# Designing a nanobody against a DUF4325 domain-containing protein

The target is a DUF4325 domain-containing protein from the Terrabacteria group.

Target sequence: MSNNEIKINIYNEVGGSAAVSDTDGQKVFEKINKALKAGNSVLLDFVNIDMVISAFLNTAVGQLYKENYSVEFLRSNVKTTNMKKDDWDILATVLKRAKEYYQNPEYREKLDEALKEELDNG

Starting nanobody, numbered sequentially along the chain: QVQLQESGGGLVQPGGSLRLSCAASGRIFSIIESSWFRQAPGKEREFVATARWRRKKTFYADSVQGRFTVSRDNAKNTVYLQMNSLKPEDTAVYYCAIDTDDSVSPDYDYWGQGTQVTVSS

This is the structural model for those sequences.
Amino acid sequence: MSNNEIKINIYNEVGGSAAVSDTDGQKVFEKINKALKAGNSVLLDFVNIDMVISAFLNTAVGQLYKENYSVEFLRSNVKTTNMKKDDWDILATVLKRAKEYYQNPEYREKLDEALKEELDNG
Amino acid sequence: QVQLQESGGGLVQPGGSLRLSCAASGRIFSIIESSWFRQAPGKEREFVATARWRRKKTFYADSVQGRFTVSRDNAKNTVYLQMNSLKPEDTAVYYCAIDTDDSVSPDYDYWGQGTQVTVSS
Repeated sequence: MSNNEIKINIYNEVGGSAAVSDTDGQKVFEKINKALKAGNSVLLDFVNIDMVISAFLNTAVGQLYKENYSVEFLRSNVKTTNMKKDDWDILATVLKRAKEYYQNPEYREKLDEALKEELDNG
Repeated sequence: QVQLQESGGGLVQPGGSLRLSCAASGRIFSIIESSWFRQAPGKEREFVATARWRRKKTFYADSVQGRFTVSRDNAKNTVYLQMNSLKPEDTAVYYCAIDTDDSVSPDYDYWGQGTQVTVSS
């Protein structure tokens, strides 16, 4: 039962205005995951961030879809603020892709089979 | 699947220029973001540059701002890093990474094997 919203200031976590490292992404992921497991929700605050790349977002947020959370739970409990439109567009792509890959076993299985067939024949 | 191959590295004198290429092979895709990283011996891999192609937005590490430029050729599925005014500190293995809107994995879509750039007298 979440009674608190844990605010994570991305600028502080990455040590500057550029979220461009998967190492920093992993640090943020662990903070999000810890807060969610403690029953809290999370607000990711992108104030003073000039650039974010998909590698950071895949690691920080996309990884949550590997954990045993439902899509509905993540939508309700992980929010963003102060995110520039262009950065949000990249995040939307990251989340759509993560949801499709981790939350759709049929899709993932078909893809794994296609990849294996390509490697074997290639 | 998609494989990336960096090329265009080599030995160059300080002040010189190189253009790195990152060619994608395999399935056709639409590149939405491309990034360059580099790693010198004994150091952590560092970010160099990124480009978002839909909004034509670029971002460069402070150490390369004004000297490096990213570009692409969609017809050839190739991304470029133009490196001018090279310094010994730019010596590293350079890696490209790309992300597409038809990616099948939540990791950064594809990474190349790297190309060596050496800047010395």

All structures and changes in binding described here come from computation, not experiment.

## Hydrophobic residues in CDR1 and CDR2

What does the CDR1 mutation I32Y do to the starting design, our first baseline?

Prediction: The modelled interaction gets weaker. The binder's Ile32 rests against Thr93 on a target helix, whereas tyrosine leaves the complex without a reliable placement. The ring may be too bulky here.

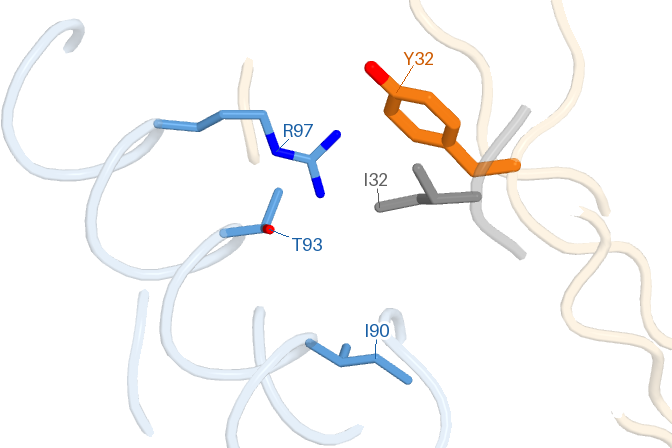
I32Y near target Ile90, Thr93 and Arg97, with the old side chain gray, the new one orange and target residues blue. These views use one predicted model apiece and draw its polar contacts as dashes; the description keeps to bonds found in a majority of the models.

How does F59Y, in CDR2, compare with the baseline?

Prediction: Modelled binding stays about the same, so the baseline stands. Either ring lies against the target's loop residues Ala18 and Met51, and the added hydroxyl finds no evident partner.

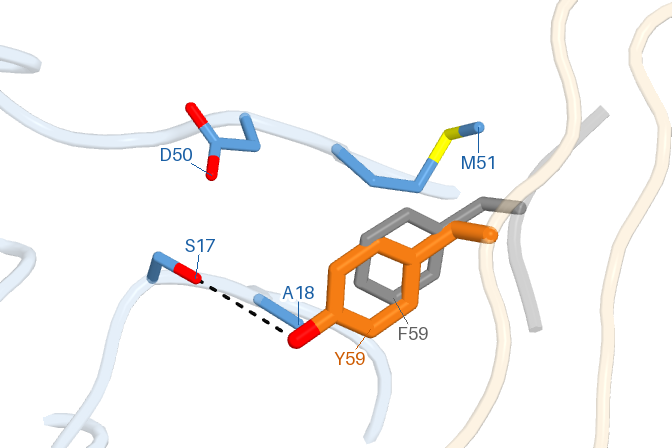
F59Y beside target Ala18, Asp50 and Met51.

## The CDR3 loop

What happens with S103Y in CDR3?

Prediction: The design is predicted to bind about as well as the baseline, which stays. Serine only grazes target Arg97, while tyrosine reaches Arg97, Glu100 and Tyr107. The binder's Pro106 loses a backbone hydrogen bond to target Asn58, perhaps offsetting that gain.

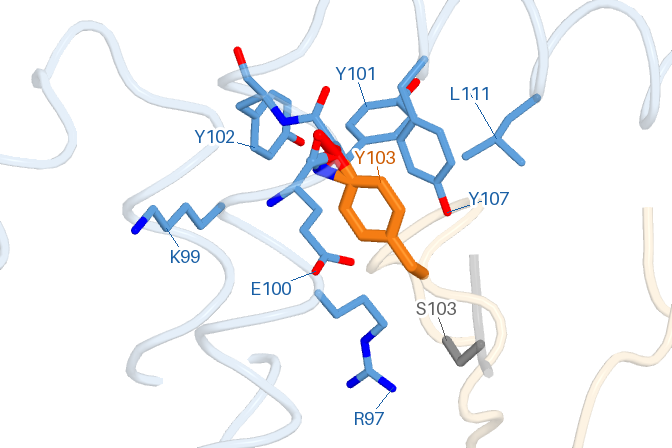
S103Y among target Arg97, Glu100 and Tyr107.

What about S103E at the same position?

Prediction: This design is predicted to bind worse. Glutamate could in principle pair with target Arg97, but it only brushes that residue, as serine does. The contacts do not explain the decline.

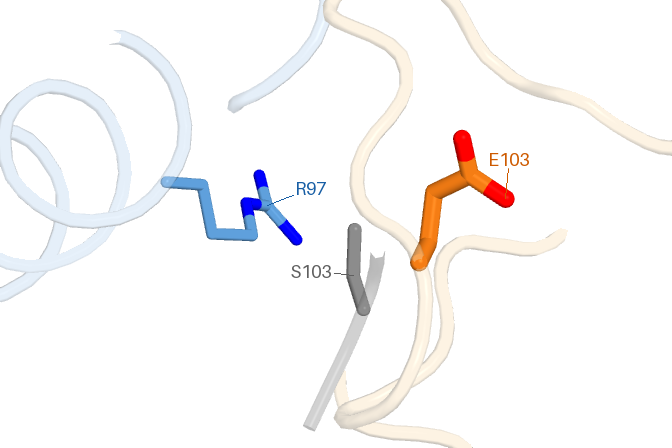
S103E near target Arg97.

How does D109I, further along CDR3, fare?

Prediction: The modelled interaction gets stronger, and this design becomes the baseline. Aspartate makes no lasting contact, but isoleucine settles against the target's helical Ala55, a contact the binder's Tyr108 gives up. A nonpolar side chain probably suits alanine's methyl group. The binder's Asp107 also gains a salt bridge to target Lys66.

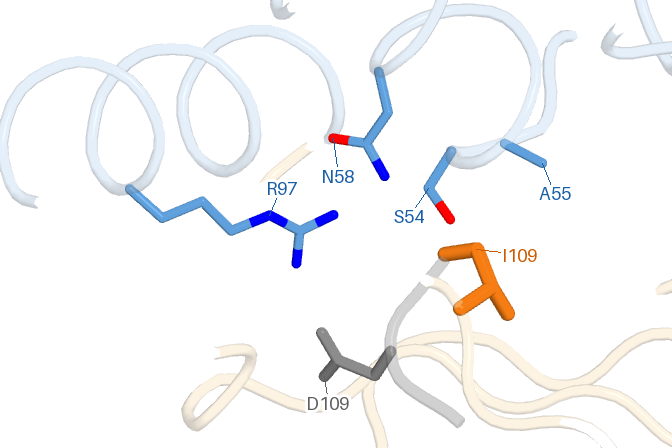
D109I beside target Ser54, Ala55 and Asn58.

## CDR2 and the neighbouring CDR3

What follows from R52N in CDR2?

Prediction: Binding is predicted to be worse. The binder's Arg52 hydrogen-bonds to the backbone of target Val52 and Asp86, forms a salt bridge with Asp87 and leans on Ile90. Short, neutral asparagine keeps only a glancing contact with Ile90, and the binder repositions. This acidic site seems to need arginine's reach and charge.

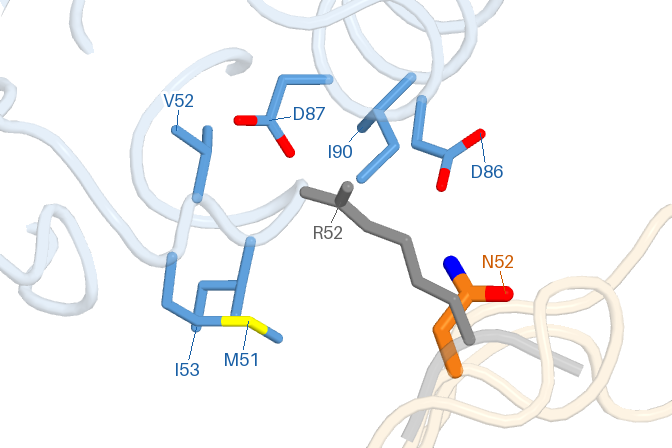
R52N with target Val52, Asp86, Asp87 and Ile90.

What if R52N and K57R in CDR2 come with D107E and I109D in CDR3?

Prediction: The modelled interaction is weaker than the baseline's. Asn52 again loses arginine's network, while Arg57 keeps lysine's hydrogen bond to the backbone of target Asp50. Glu107 drops the salt bridge to target Lys66, and Asp109 leaves target Ala55. Both R52N and the return to Asp109 are unfavorable in single comparisons, so they are plausible causes.

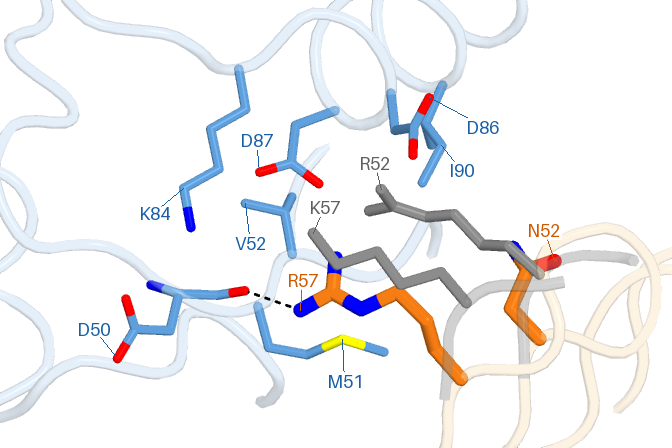
R52N and K57R near target Asp50, Val52, Asp86 and Asp87.

How does the binder respond to F59T in CDR2 with D101Y, P106K and D107S in CDR3?

Prediction: It is predicted to bind far worse, with no dependable arrangement of the complex. In the baseline, Phe59 covers target Ala18 and Met51, Asp101 skims Thr93, Pro106 nestles against Ala98, Tyr101 and Tyr102, and Asp107 pairs with Lys66. With all these disturbed at once, no single mutation can be blamed.

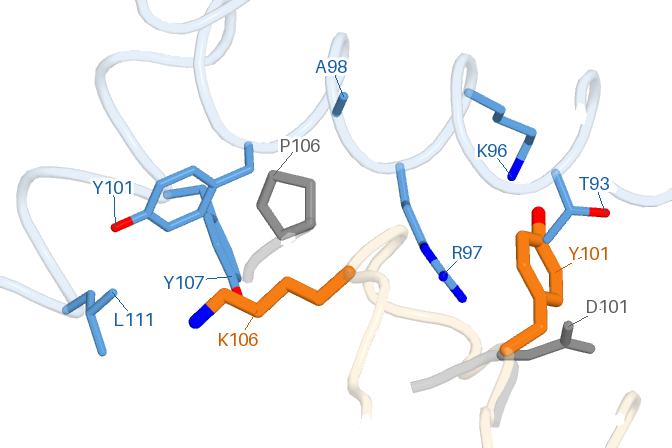
P106K and D101Y laid onto the baseline's pose, near target Thr93, Arg97, Ala98 and Tyr101.

What does K57R do on its own?

Prediction: The design is predicted to bind better and becomes the baseline. Like lysine, arginine hydrogen-bonds to the backbone of target Asp50 and sits near the positive Lys84. It also lies against target Asp86 and forms salt bridges with Asp86 and Asp87, probably helped by its broad guanidinium group. These bridges are absent in the earlier combination containing Asn52, so they appear to depend on context.

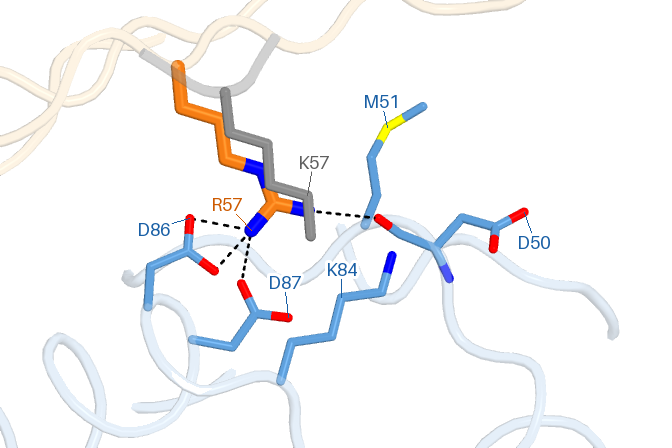
K57R among target Asp50, Lys84, Asp86 and Asp87.

Where does F59I, in CDR2, leave the interaction?

Prediction: The modelled interaction weakens. Isoleucine touches target Met51 just as phenylalanine does, but the binder's Arg57 no longer rests on target Asp86. Since tyrosine is tolerated here, a flat ring may support this patch better than a branched chain.

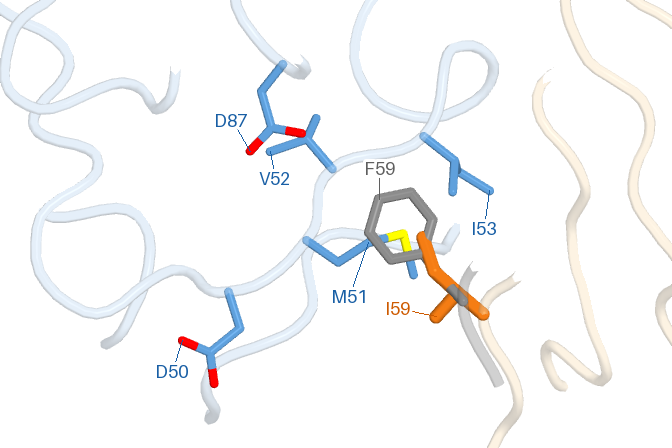
F59I near target Asp50, Met51 and Ile53.

## The loops facing the target's helices

What is the effect of I32L in CDR1?

Prediction: Predicted binding is essentially unchanged, and the baseline keeps Ile32. Leucine trades contact with target Thr93 for Ile90. Elsewhere, the binder's Arg27 gains a salt bridge to target Glu118, while its Thr100 loses a backbone hydrogen bond to Arg97. Either aliphatic side chain seems to fit.

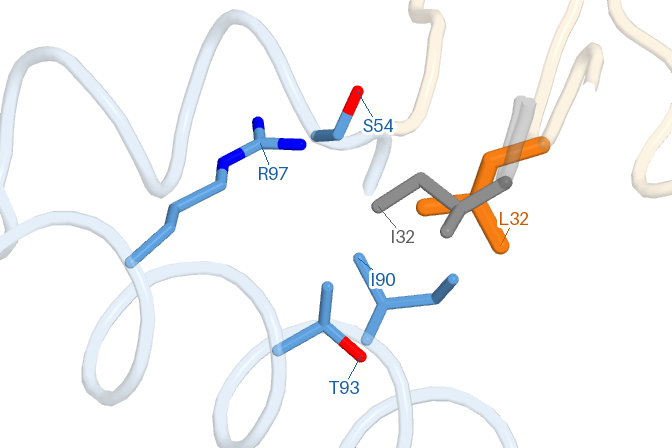
I32L beside target Ile90, Thr93 and Arg97.

What comes of R57N in CDR2 together with V104M, Y108L and I109S in CDR3?

Prediction: This combination is predicted to bind worse. Asn57 hydrogen-bonds to target Asp86 but loses both salt bridges and the bond to Asp50. Met104 reaches target Leu111, Leu108 stays as unengaged as the tyrosine it replaces, and Ser109 lets go of Ala55. The losses at positions 57 and 109 may outweigh the gains, though neither is isolated.

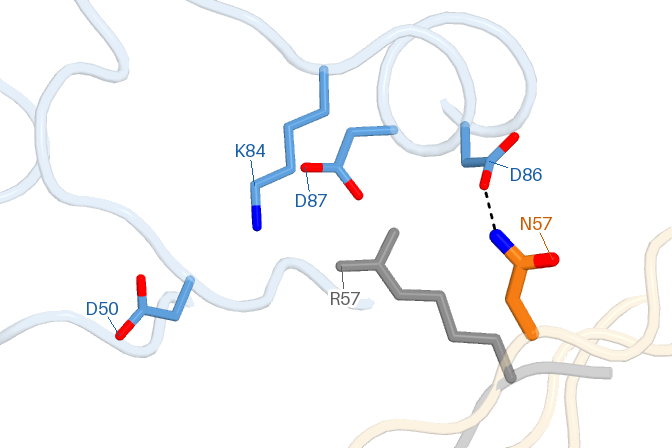
R57N with target Asp50, Lys84, Asp86 and Asp87.

How does the CDR3 mutation P106L turn out?

Prediction: The modelled interaction gets weaker. Proline sits against target Tyr102, whereas leucine meets Tyr101, and the binder's Tyr108 gains contact with target Arg97. These exchanges offer no clear reason for the result.

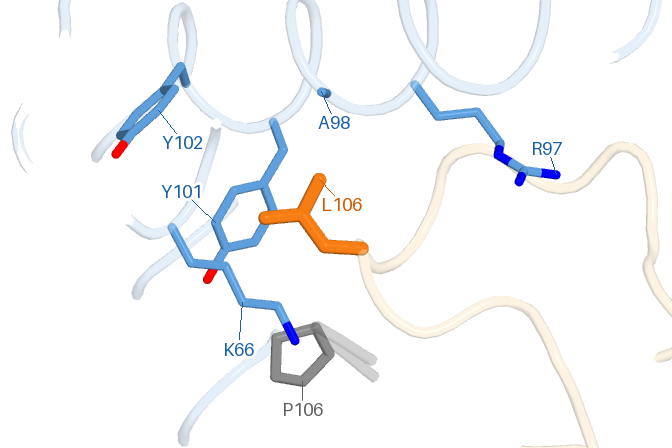
P106L near target Arg97, Tyr101 and Tyr102.

What happens when R55V in CDR2 joins V104E, P106G and Y108F in CDR3?

Prediction: The modelled interaction strengthens, and all four mutations enter the baseline. Val55 keeps contact with target Asp86 but gives up arginine's salt bridge to Asp89. Glu104 and Gly106 each make a backbone hydrogen bond to target Tyr101, replacing valine's faint touch there and proline's contact with Tyr102.

Phe108 lies against target Arg97 and Tyr101, where tyrosine had no stable partner, and the binder's Asp101 gains a salt bridge to Arg97. Flexible glycine may let CDR3 settle along this helix, but the credit belongs to the set.

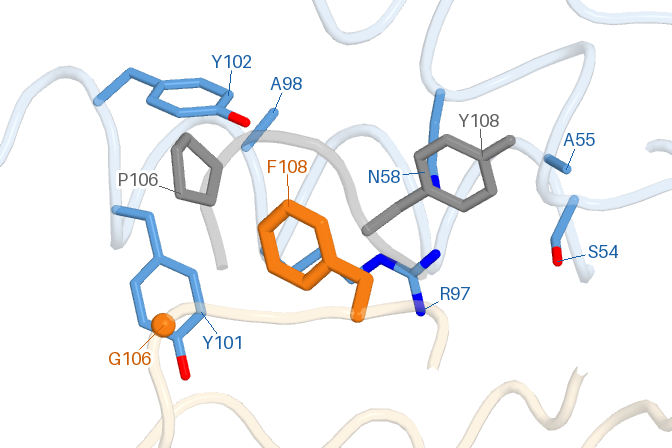
Y108F and P106G near target Arg97, Tyr101 and Tyr102.

What does I32Y do in CDR1 of this baseline?

Prediction: It is predicted to bind far worse. Isoleucine lightly touches target Ile90, Thr93 and Arg97, while tyrosine only grazes Thr93. The binder also loses the bond from its Arg57 to target Asp50 and the bridge from its Asp101 to Arg97. Again, the larger ring may disturb the surrounding fit.

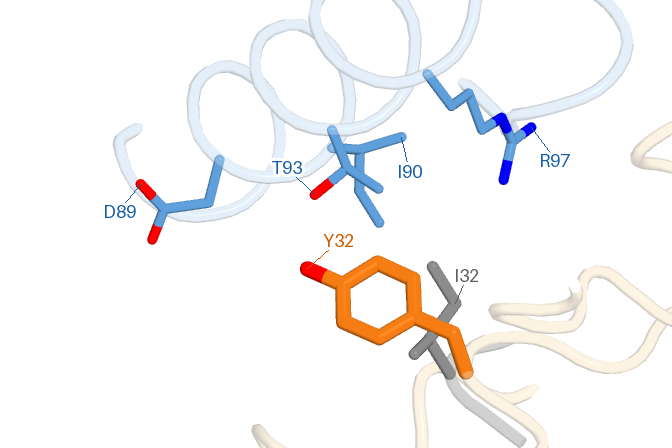
I32Y near target Asp89, Ile90, Thr93 and Arg97.

What about S35I in CDR1, V55K in CDR2, and S105P and F108L in CDR3?

Prediction: Modelled binding is weaker. Ile35 and Pro105 turn serine's slight contacts into firmer ones, with target Ile53 and with Tyr101 and Tyr102 respectively. Lys55 trades contact with target Asp86 for a bridge to Asp89, but approaches the positive Lys85. Leu108 loses hold of target Arg97 and Tyr101.

The binder also moves, breaking the links from its Arg52 to target Asp86 and from its Arg57 to Asp50. The added packing apparently cannot compensate, though no single cause is isolated.

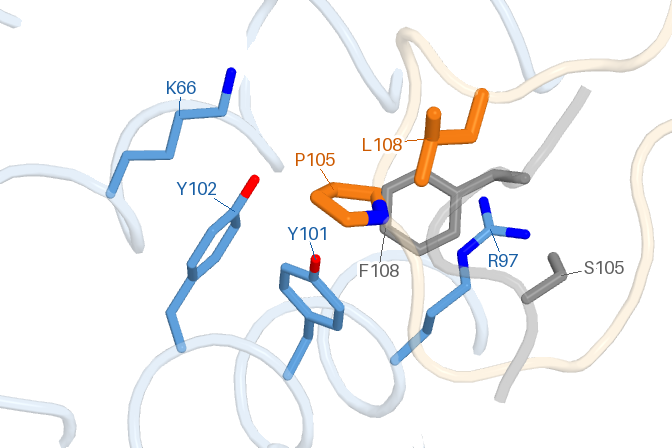
S105P and F108L near target Arg97, Tyr101 and Tyr102, with the old binder laid onto the new pose.

What does F108Y alone do in CDR3?

Prediction: The design is predicted to bind worse. Tyrosine keeps contact with target Arg97 but loses Tyr101, and the binder's Asp101 no longer pairs with Arg97. Only a hydroxyl separates the two side chains, suggesting that an unsubstituted ring fits this site better.

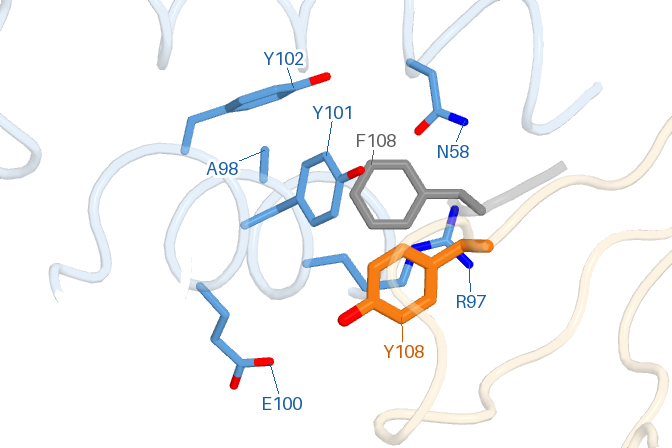
F108Y beside target Asn58, Arg97 and Tyr101.

## The whole interface

The best design carries R55V, K57R, V104E, P106G, Y108F and D109I. It is predicted to bind far better than the start, with a confidently modelled interface.

Final sequence: QVQLQESGGGLVQPGGSLRLSCAASGRIFSIIESSWFRQAPGKEREFVATARWRVKRTFYADSVQGRFTVSRDNAKNTVYLQMNSLKPEDTAVYYCAIDTDDSESGDFIYWGQGTQVTVSS

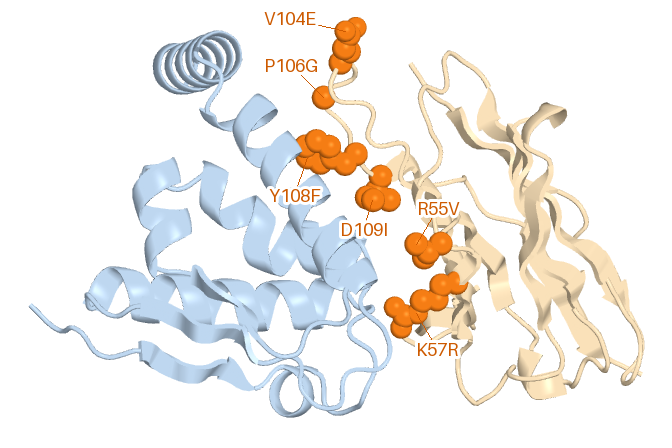
The final complex, with the target pale blue, the binder pale orange and side chains that differ from the start as orange spheres.

The predictions favor arginines at binder positions 52 and 57, facing target Asp86 and Asp87 and bonding to the nearby loop backbone. Beside them, they favor an aromatic ring at 59 over target Ala18 and Met51. The binder's Phe47 and Thr50 cover target Val20, Met51 and Ile53, and its Glu33 and Asp99 hydrogen-bond to Ser54, although these positions are never varied.

Along the target's helices, the predictions favor Ile109 against Ala55, Phe108 against Arg97 and Tyr101, and isoleucine or leucine at 32. In the best model, the binder's Asp99 and Asp101 pair with target Arg97, while Glu104 and Gly106 make backbone hydrogen bonds to Tyr101. Those last two, like Val55, are supported only as part of a set.

The predictions disfavor tyrosine at 32 or 108, asparagine at 52, isoleucine at 59, glutamate at 103, leucine at 106 and aspartate at 109. They give little reward to extra contacts that come at the expense of the existing polar network.